The target is a bacterial AbrB/MazE/SpoVT family DNA-binding domain-containing protein.

Target sequence: MKIKRTSMLSGKERTMDLPVTDEQFAKFEAGALIQDAFPNLTDSQREFILTGSTDDEWDEAFGDEDEDDFEPIDGDIPAF

Starting nanobody, numbered sequentially along the chain: EVQLVESGGGLVQAGGSLRLSCVASGINVEFAILAWYRQPPGNERDWVATIGFAIAKYADSVKGRFTVSRDNAKNTLYLQMNSLEPEDTATYYCWDLQAKIWGQGTLVTVSS

This is the structural model for those sequences.
Amino acid sequence: MKIKRTSMLSGKERTMDLPVTDEQFAKFEAGALIQDAFPNLTDSQREFILTGSTDDEWDEAFGDEDEDDFEPIDGDIPAF
Amino acid sequence: EVQLVESGGGLVQAGGSLRLSCVASGINVEFAILAWYRQPPGNERDWVATIGFAIAKYADSVKGRFTVSRDNAKNTLYLQMNSLEPEDTATYYCWDLQAKIWGQGTLVTVSS
Repeated sequence: MKIKRTSMLSGKERTMDLPVTDEQFAKFEAGALIQDAFPNLTDSQREFILTGSTDDEWDEAFGDEDEDDFEPIDGDIPAF
Repeated sequence: EVQLVESGGGLVQAGGSLRLSCVASGINVEFAILAWYRQPPGNERDWVATIGFAIAKYADSVKGRFTVSRDNAKNTLYLQMNSLEPEDTATYYCWDLQAKIWGQGTLVTVSS
């Protein structure tokens, strides 16, 4: 199923193909815990569903300083 | 309207443990991306940890010793600090990534 979200970290819109069903979403919206509604998803995939953020974005913002491409997120977020 | 209030700081011996709290208002901590920073005396503010919905990241200097968590019923973010070292002495701040709001800070002093 294709899931479209806007990232809370970057503001970028992304679509991910996740192994989820309408029934799982209905269960979550009815108040089930994320791990109970989506037992087949990784923590990264669950994070995308809620915040629209990806592992690459988390690594860029808060990850290894060995990456030459690392840049601070624009705006009022303090530089690391 | 968004407010973050840190507490739980104090004096602790090296090797000790301490848990910091950050009580939020005007946001829901369950759906926020929140962080801990620290400012050692006379130094710049350093990143400590960030928690999202399902993942958390830690600075290398605190990995394995510090744990970030939240209590959604109390709308509170926690930082559990174990195996404290004198280098952990700092004012600890809570940060809301979306609201771009700092708390007032809570002082942690680790003595040898």

The structures and outcomes described here are computed predictions, and none has been measured.

## Round 1: I33Y + T50N + K100A

Change: I33Y + T50N + K100A. Predicted effect on the binder's hold on the target: far looser. In the starting binder, I33 in CDR1 sits among the target's M8, L9, T51 and W58, while T50 in CDR2 rests against target W58 and F62. K100 in CDR3 has no lasting contact. The variant cannot be placed reliably on the target. Added bulk and polarity at a hydrophobic patch are plausible causes, but the substitutions cannot be judged separately.

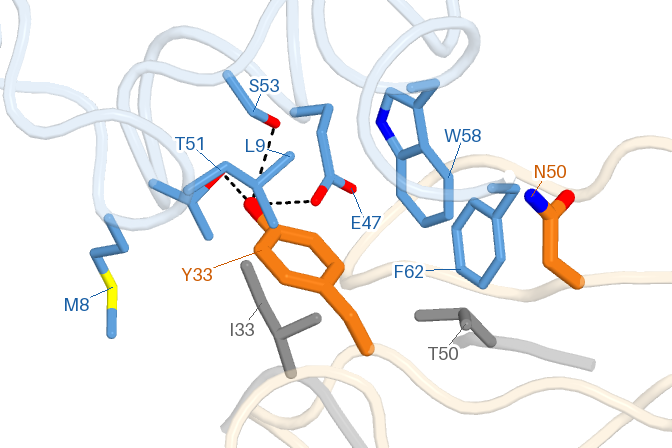
I33Y and T50N near target M8, L9, W58 and F62, with old side chains gray, new ones orange and target residues blue. These views use one predicted model apiece and draw its polar contacts as dashes; the text follows the consensus of the predictions, so the two can differ.

## Round 2: F31L + F53D + I55T

If F31L + F53D + I55T is applied to the binder, predicted binding falls steeply. The binder's F31 and F53 both touch target L50, and F53 also reaches target I34. Binder I55 lies against target D43, E47 and W58, and the backbone at binder positions 53 and 55 hydrogen-bonds to E47. No dependable binding mode emerges for the variant, perhaps because it loses hydrophobic surface and brings a carboxylate close to the acidic E47.

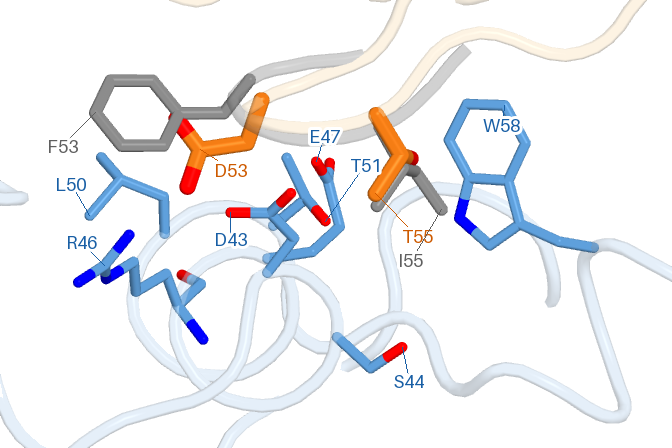
F53D and I55T, laid onto the earlier pose, near target D43, E47, L50 and W58.

## Round 3: L97F

Introducing L97F is expected to leave binding about the same. In CDR3, the original leucine touches target L9. Phenylalanine keeps that contact and reaches target F62, but the binder's Q98 loses its hydrogen bond to the backbone of target M8. Gain and loss may cancel, and the starting design remains the running best.

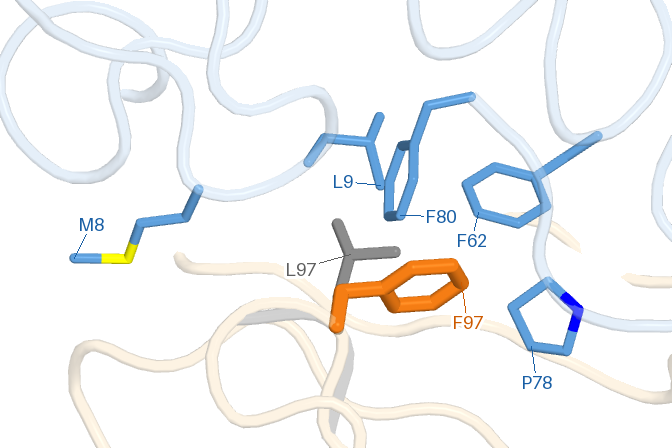
L97F near target M8, L9 and F62, with the old binder laid onto the new pose.

## Round 4: I33W + T50L + G52L

Change: I33W + T50L + G52L. Predicted effect on the binder's hold: much weaker. All three binder positions face target W58, with G52 in CDR2 only grazing it and target E47. Every side chain grows, and the model finds no convincing complex. Crowding is a reasonable inference, even though the new residues are hydrophobic.

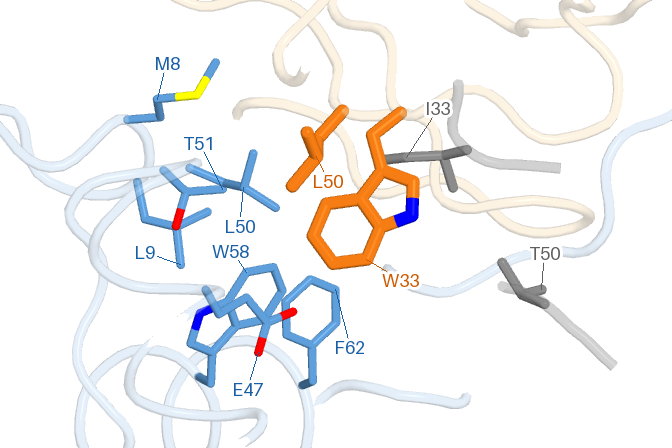
I33W and T50L near target M8, L9, W58 and F62.

## Round 5: F53L

If F53L is applied, predicted binding goes up. Leucine keeps the backbone hydrogen bond to target E47 and the contact with L50, while exchanging I34 for T51. The binder shifts, so that its framework residue W47 meets target G63, its A54 moves from target D43 to R46, and its K57 leans on target D59. Binder F31 leaves target L50, and binder Q98 loses its hydrogen bond to target M8.

The smaller, branched side chain may let CDR2 settle more comfortably against the target helix. This variant becomes the running best.

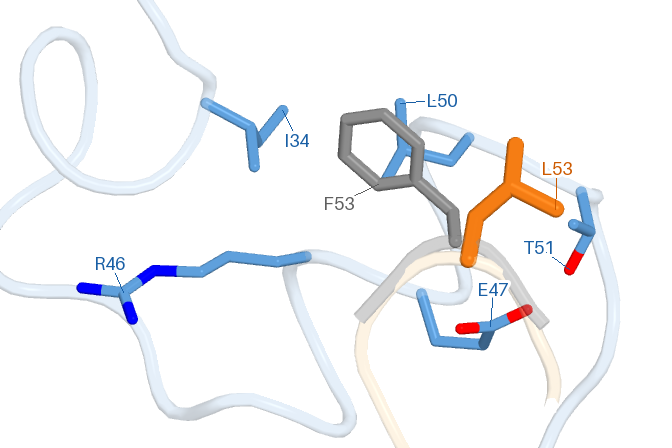
F53L near target I34, E47, L50 and T51.

## Round 6: L97N

Introducing L97N is predicted to raise binding. Where leucine rests on target L9, asparagine only brushes M8, L9 and F62, and the binder's K57 stops leaning on target D59. These contacts do not explain the gain, though it suggests that position 97 need not be hydrophobic. L97N joins F53L in the running best.

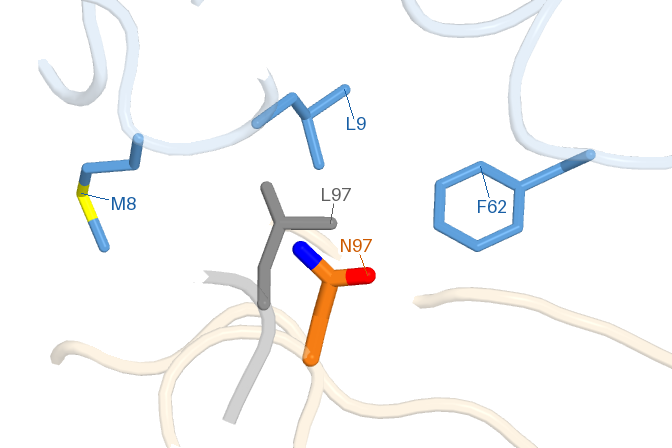
L97N near target M8, L9 and F62.

## Round 7: L53F

Change: L53F. Predicted effect on the binder's hold: looser. The restored phenylalanine keeps the backbone hydrogen bond to target E47 and the contacts with L50 and T51. It touches target M8, whereas leucine in this comparison reaches target F80. The result agrees with round 5 and points to shape as leucine's likely advantage, so L53 stays.

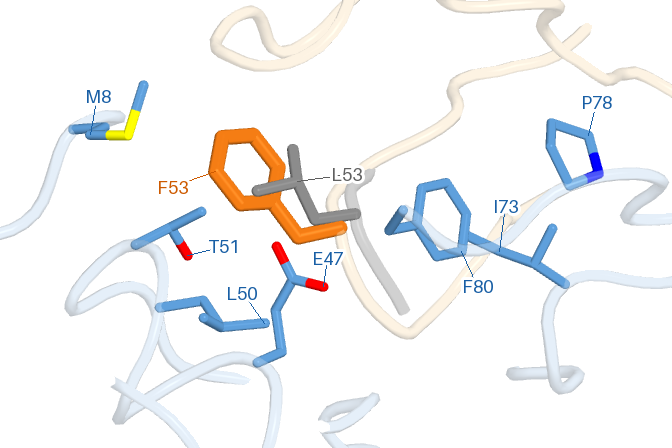
L53F near target M8, E47, L50, T51 and F80.

## Round 8: N28L + K57R + A99S

If N28L + K57R + A99S is applied, predicted binding rises. Binder positions 28 in CDR1 and 99 in CDR3 have no steady contact before or after. In CDR2, K57 lies against target W58 and F70, forms a salt bridge with D59 and hydrogen-bonds to the backbone of F62. Arginine keeps only W58 among these partners and forms its salt bridge with target D55. In CDR3, binder W95 gains contact with target F62, and binder N97 now hydrogen-bonds to the backbone of target M8.

Arginine's flat, charged head suits a site with both acidic and aromatic residues, but no variant isolates its contribution. All three substitutions enter the running best.

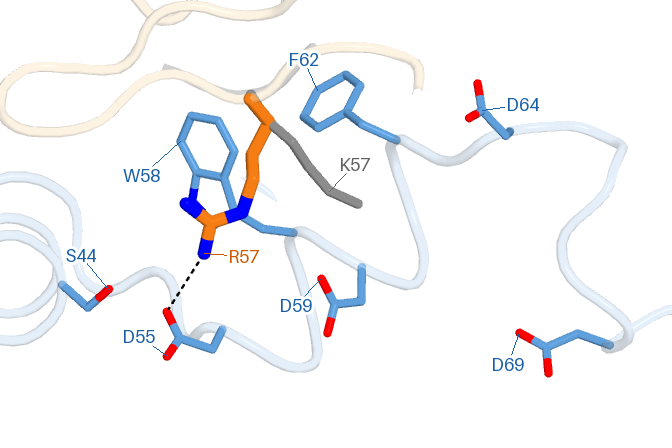
K57R near target D55, W58, D59 and F62.

## Round 9: A32S

Introducing A32S is expected to leave binding essentially intact. Although it neighbours the binder's I33, position 32 makes no steady contact as either alanine or serine. The added hydroxyl apparently has nothing to offer the target, and the running best keeps alanine.

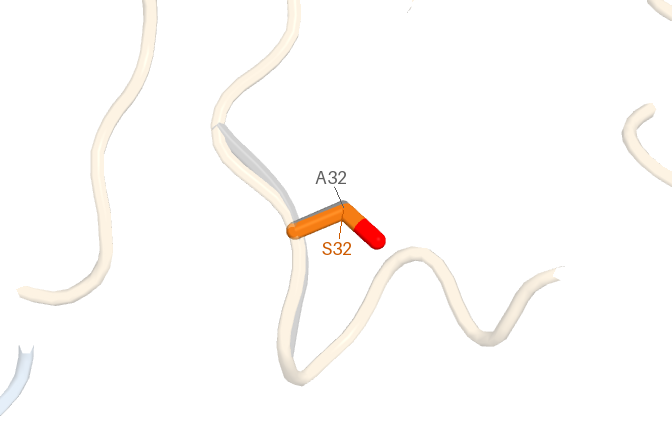
A32S, with the old binder laid onto the new pose and no target residue close enough to be drawn.

## Round 10: F31L + G52D + A59L

Change: F31L + G52D + A59L. Predicted effect on the binder's hold: far looser. In the running best, F31 only grazes target M8, and A59 in CDR2 has no regular partner. Binder G52 lies close to target E47 and W58, where aspartate would add both bulk and an unwelcome negative charge. That makes G52D a likely, but unproven, reason why the variant has no reliable placement.

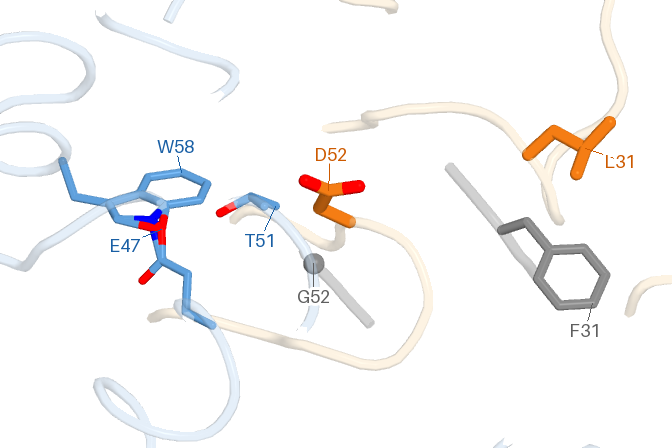
G52D and F31L, shown with target E47, T51 and W58.

## Round 11: I33L + A54H + I55R

If I33L + A54H + I55R is applied, predicted binding drops sharply, and the complex becomes uncertain. Beforehand, binder A54 sits against target R46 and E47, binder I55 spans target D43, E47 and W58, and both hydrogen-bond to E47 through their backbones. Arginine might seem a good match for these acids, but larger side chains could push the loop out of hydrogen-bonding range. Reshaping binder I33 beside target W58 may also contribute.

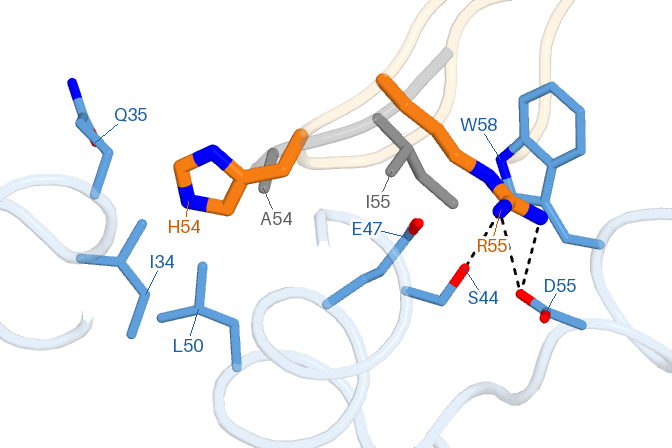
I55R and A54H near target E47, D55 and W58.

## Round 12: I33F

Introducing I33F is predicted to lower binding greatly. Phenylalanine retains all of isoleucine's partners, target M8, L9, T51 and W58, and adds target S53. The contacts alone therefore do not explain the loss. The ring probably fits this hollow poorly, a reminder that touching more residues need not improve a design.

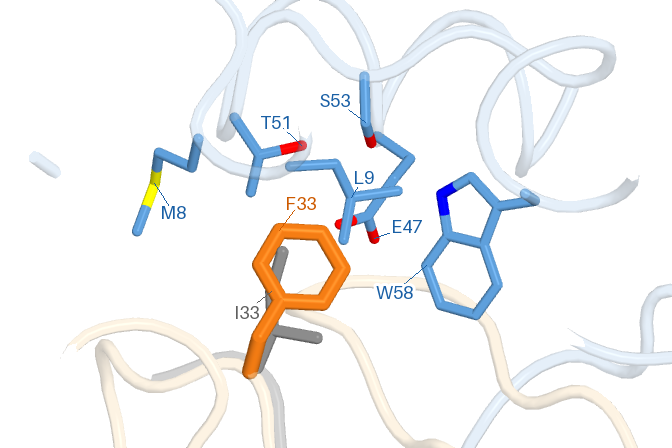
I33F near target M8, L9, T51, S53 and W58, with the old binder laid onto the new pose.

## Round 13: F31L + T50Y + L53G

Change: F31L + T50Y + L53G. Predicted effect on the binder's hold: much weaker, with no trustworthy binding mode. Tyrosine puts a large ring where binder T50 meets target W58 and F62, while glycine removes the side chain that covers target L50 and T51. Either could be harmful. Binder F31 is marginal to the interface, but its substitution cannot be cleared of blame.

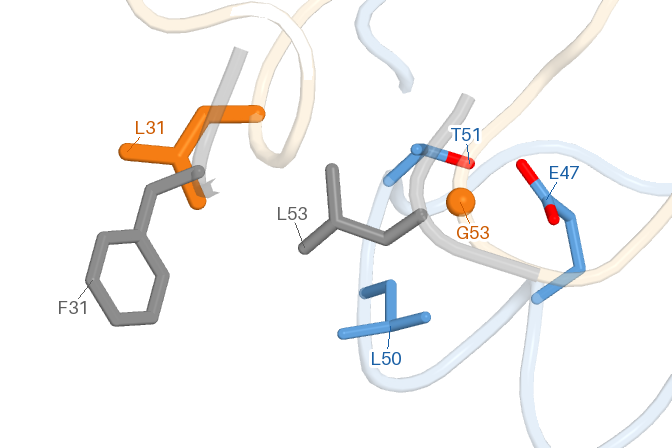
L53G and F31L, shown with target E47, L50 and T51.

## Round 14: I33L + I51Q + A59Y

If I33L + I51Q + A59Y is applied, predicted binding goes down. Leucine at binder position 33 keeps target M8, L9 and W58 but loses T51. In CDR2, Q51 skims target W58, as isoleucine does, and also I73, while Y59 just reaches target D64. The hydrogen bond from binder N97 to target M8 disappears. These faint additions apparently do not offset the losses, although no single substitution can be held responsible.

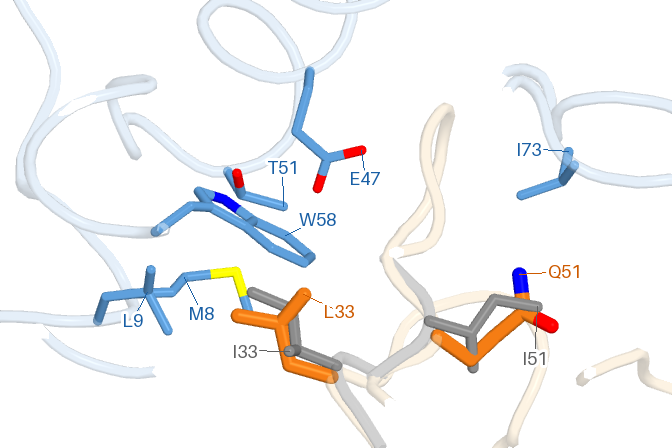
I33L and I51Q near target M8, L9, T51, W58 and I73, with the old binder laid onto the new pose.

## Round 15: K100N

Introducing K100N is expected to leave binding much as it is. Neither residue at this CDR3 position engages the target steadily. Even against an acidic target, a positive charge seems to matter little when it has no partner. The running best keeps lysine.

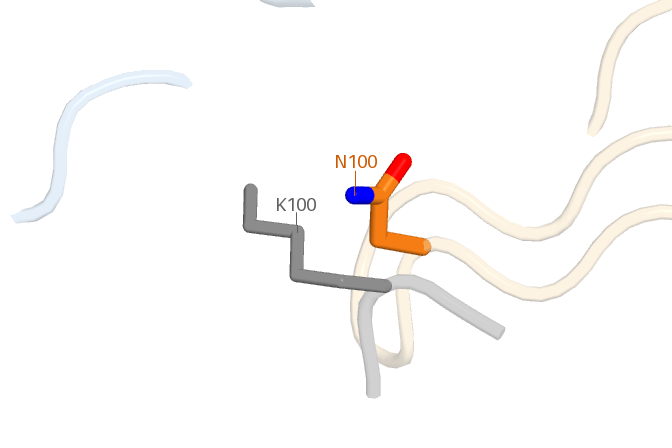
K100N, with no target residue close enough to be drawn.

## Round 16: W95Y

Change: W95Y. Predicted effect on the binder's hold: looser. Tryptophan rests against target F62, whereas tyrosine makes no lasting contact. Nearby, binder N97 gains contact with target L9 but loses its hydrogen bond to M8. The larger indole is probably needed to reach F62 and may help position CDR3, so W95 stays.

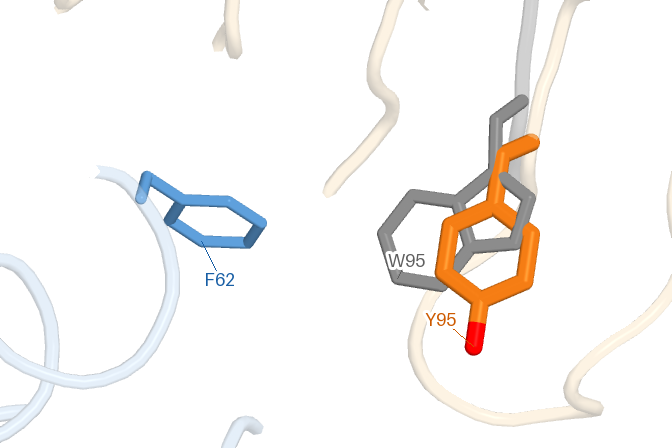
W95Y near target F62.

## Round 17: I33T

If I33T is applied, predicted binding falls a long way. Threonine keeps target W58 and picks up F62, but lets go of M8, L9 and T51. Binder N97 again loses its hydrogen bond to target M8. Threonine branches like isoleucine but is shorter and polar, and probably cannot bridge the target's M8 loop and its helical face. The substitution is not kept.

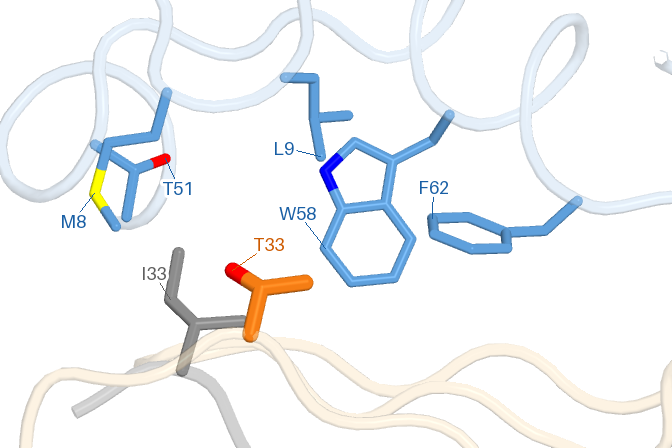
I33T near target M8, L9, T51, W58 and F62.

## The final design

The best design overall comes from round 8 and carries N28L + F53L + K57R + L97N + A99S. Its modelled interface is confident, and it is predicted to bind far better than the starting nanobody.

Final sequence: EVQLVESGGGLVQAGGSLRLSCVASGILVEFAILAWYRQPPGNERDWVATIGLAIARYADSVKGRFTVSRDNAKNTLYLQMNSLEPEDTATYYCWDNQSKIWGQGTLVTVSS

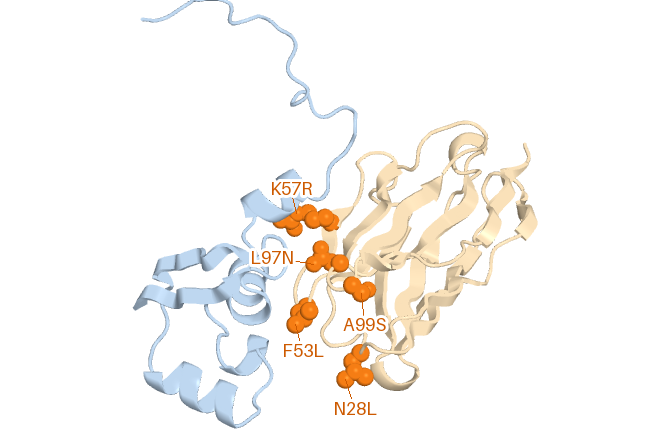
The whole final complex, with the target pale blue, the binder pale orange and side chains that differ from the start as orange spheres.

## What this target wants from a binder

The predictions favor close-fitting, modestly sized side chains at the centre of the interface. Binder position 33 prefers isoleucine, set among target M8, L9, T51 and W58, and both a larger ring and a smaller polar residue fare far worse. Position 53 prefers leucine to phenylalanine against target L50 and T51. Compact A54 and I55 join it in presenting the CDR2 backbone to target E47.

Around this core, binder T50 meets target W58 and F62, and binder W47 and W95 also contact F62, with tryptophan favored over tyrosine at 95. Binder R57 pairs with target D55, although its benefit is seen only alongside other substitutions. Asparagine is favored over leucine at binder position 97, where it ultimately hydrogen-bonds to the backbone of target M8 while binder Q98 rests against the same residue.

The predictions argue against resizing position 33 and, less firmly because the substitutions come in groups, against bulk at binder positions 50, 52, 54 and 55 or acidic residues near target E47. The changes tried singly at binder positions 32 and 100, away from the contact surface, offer little either way.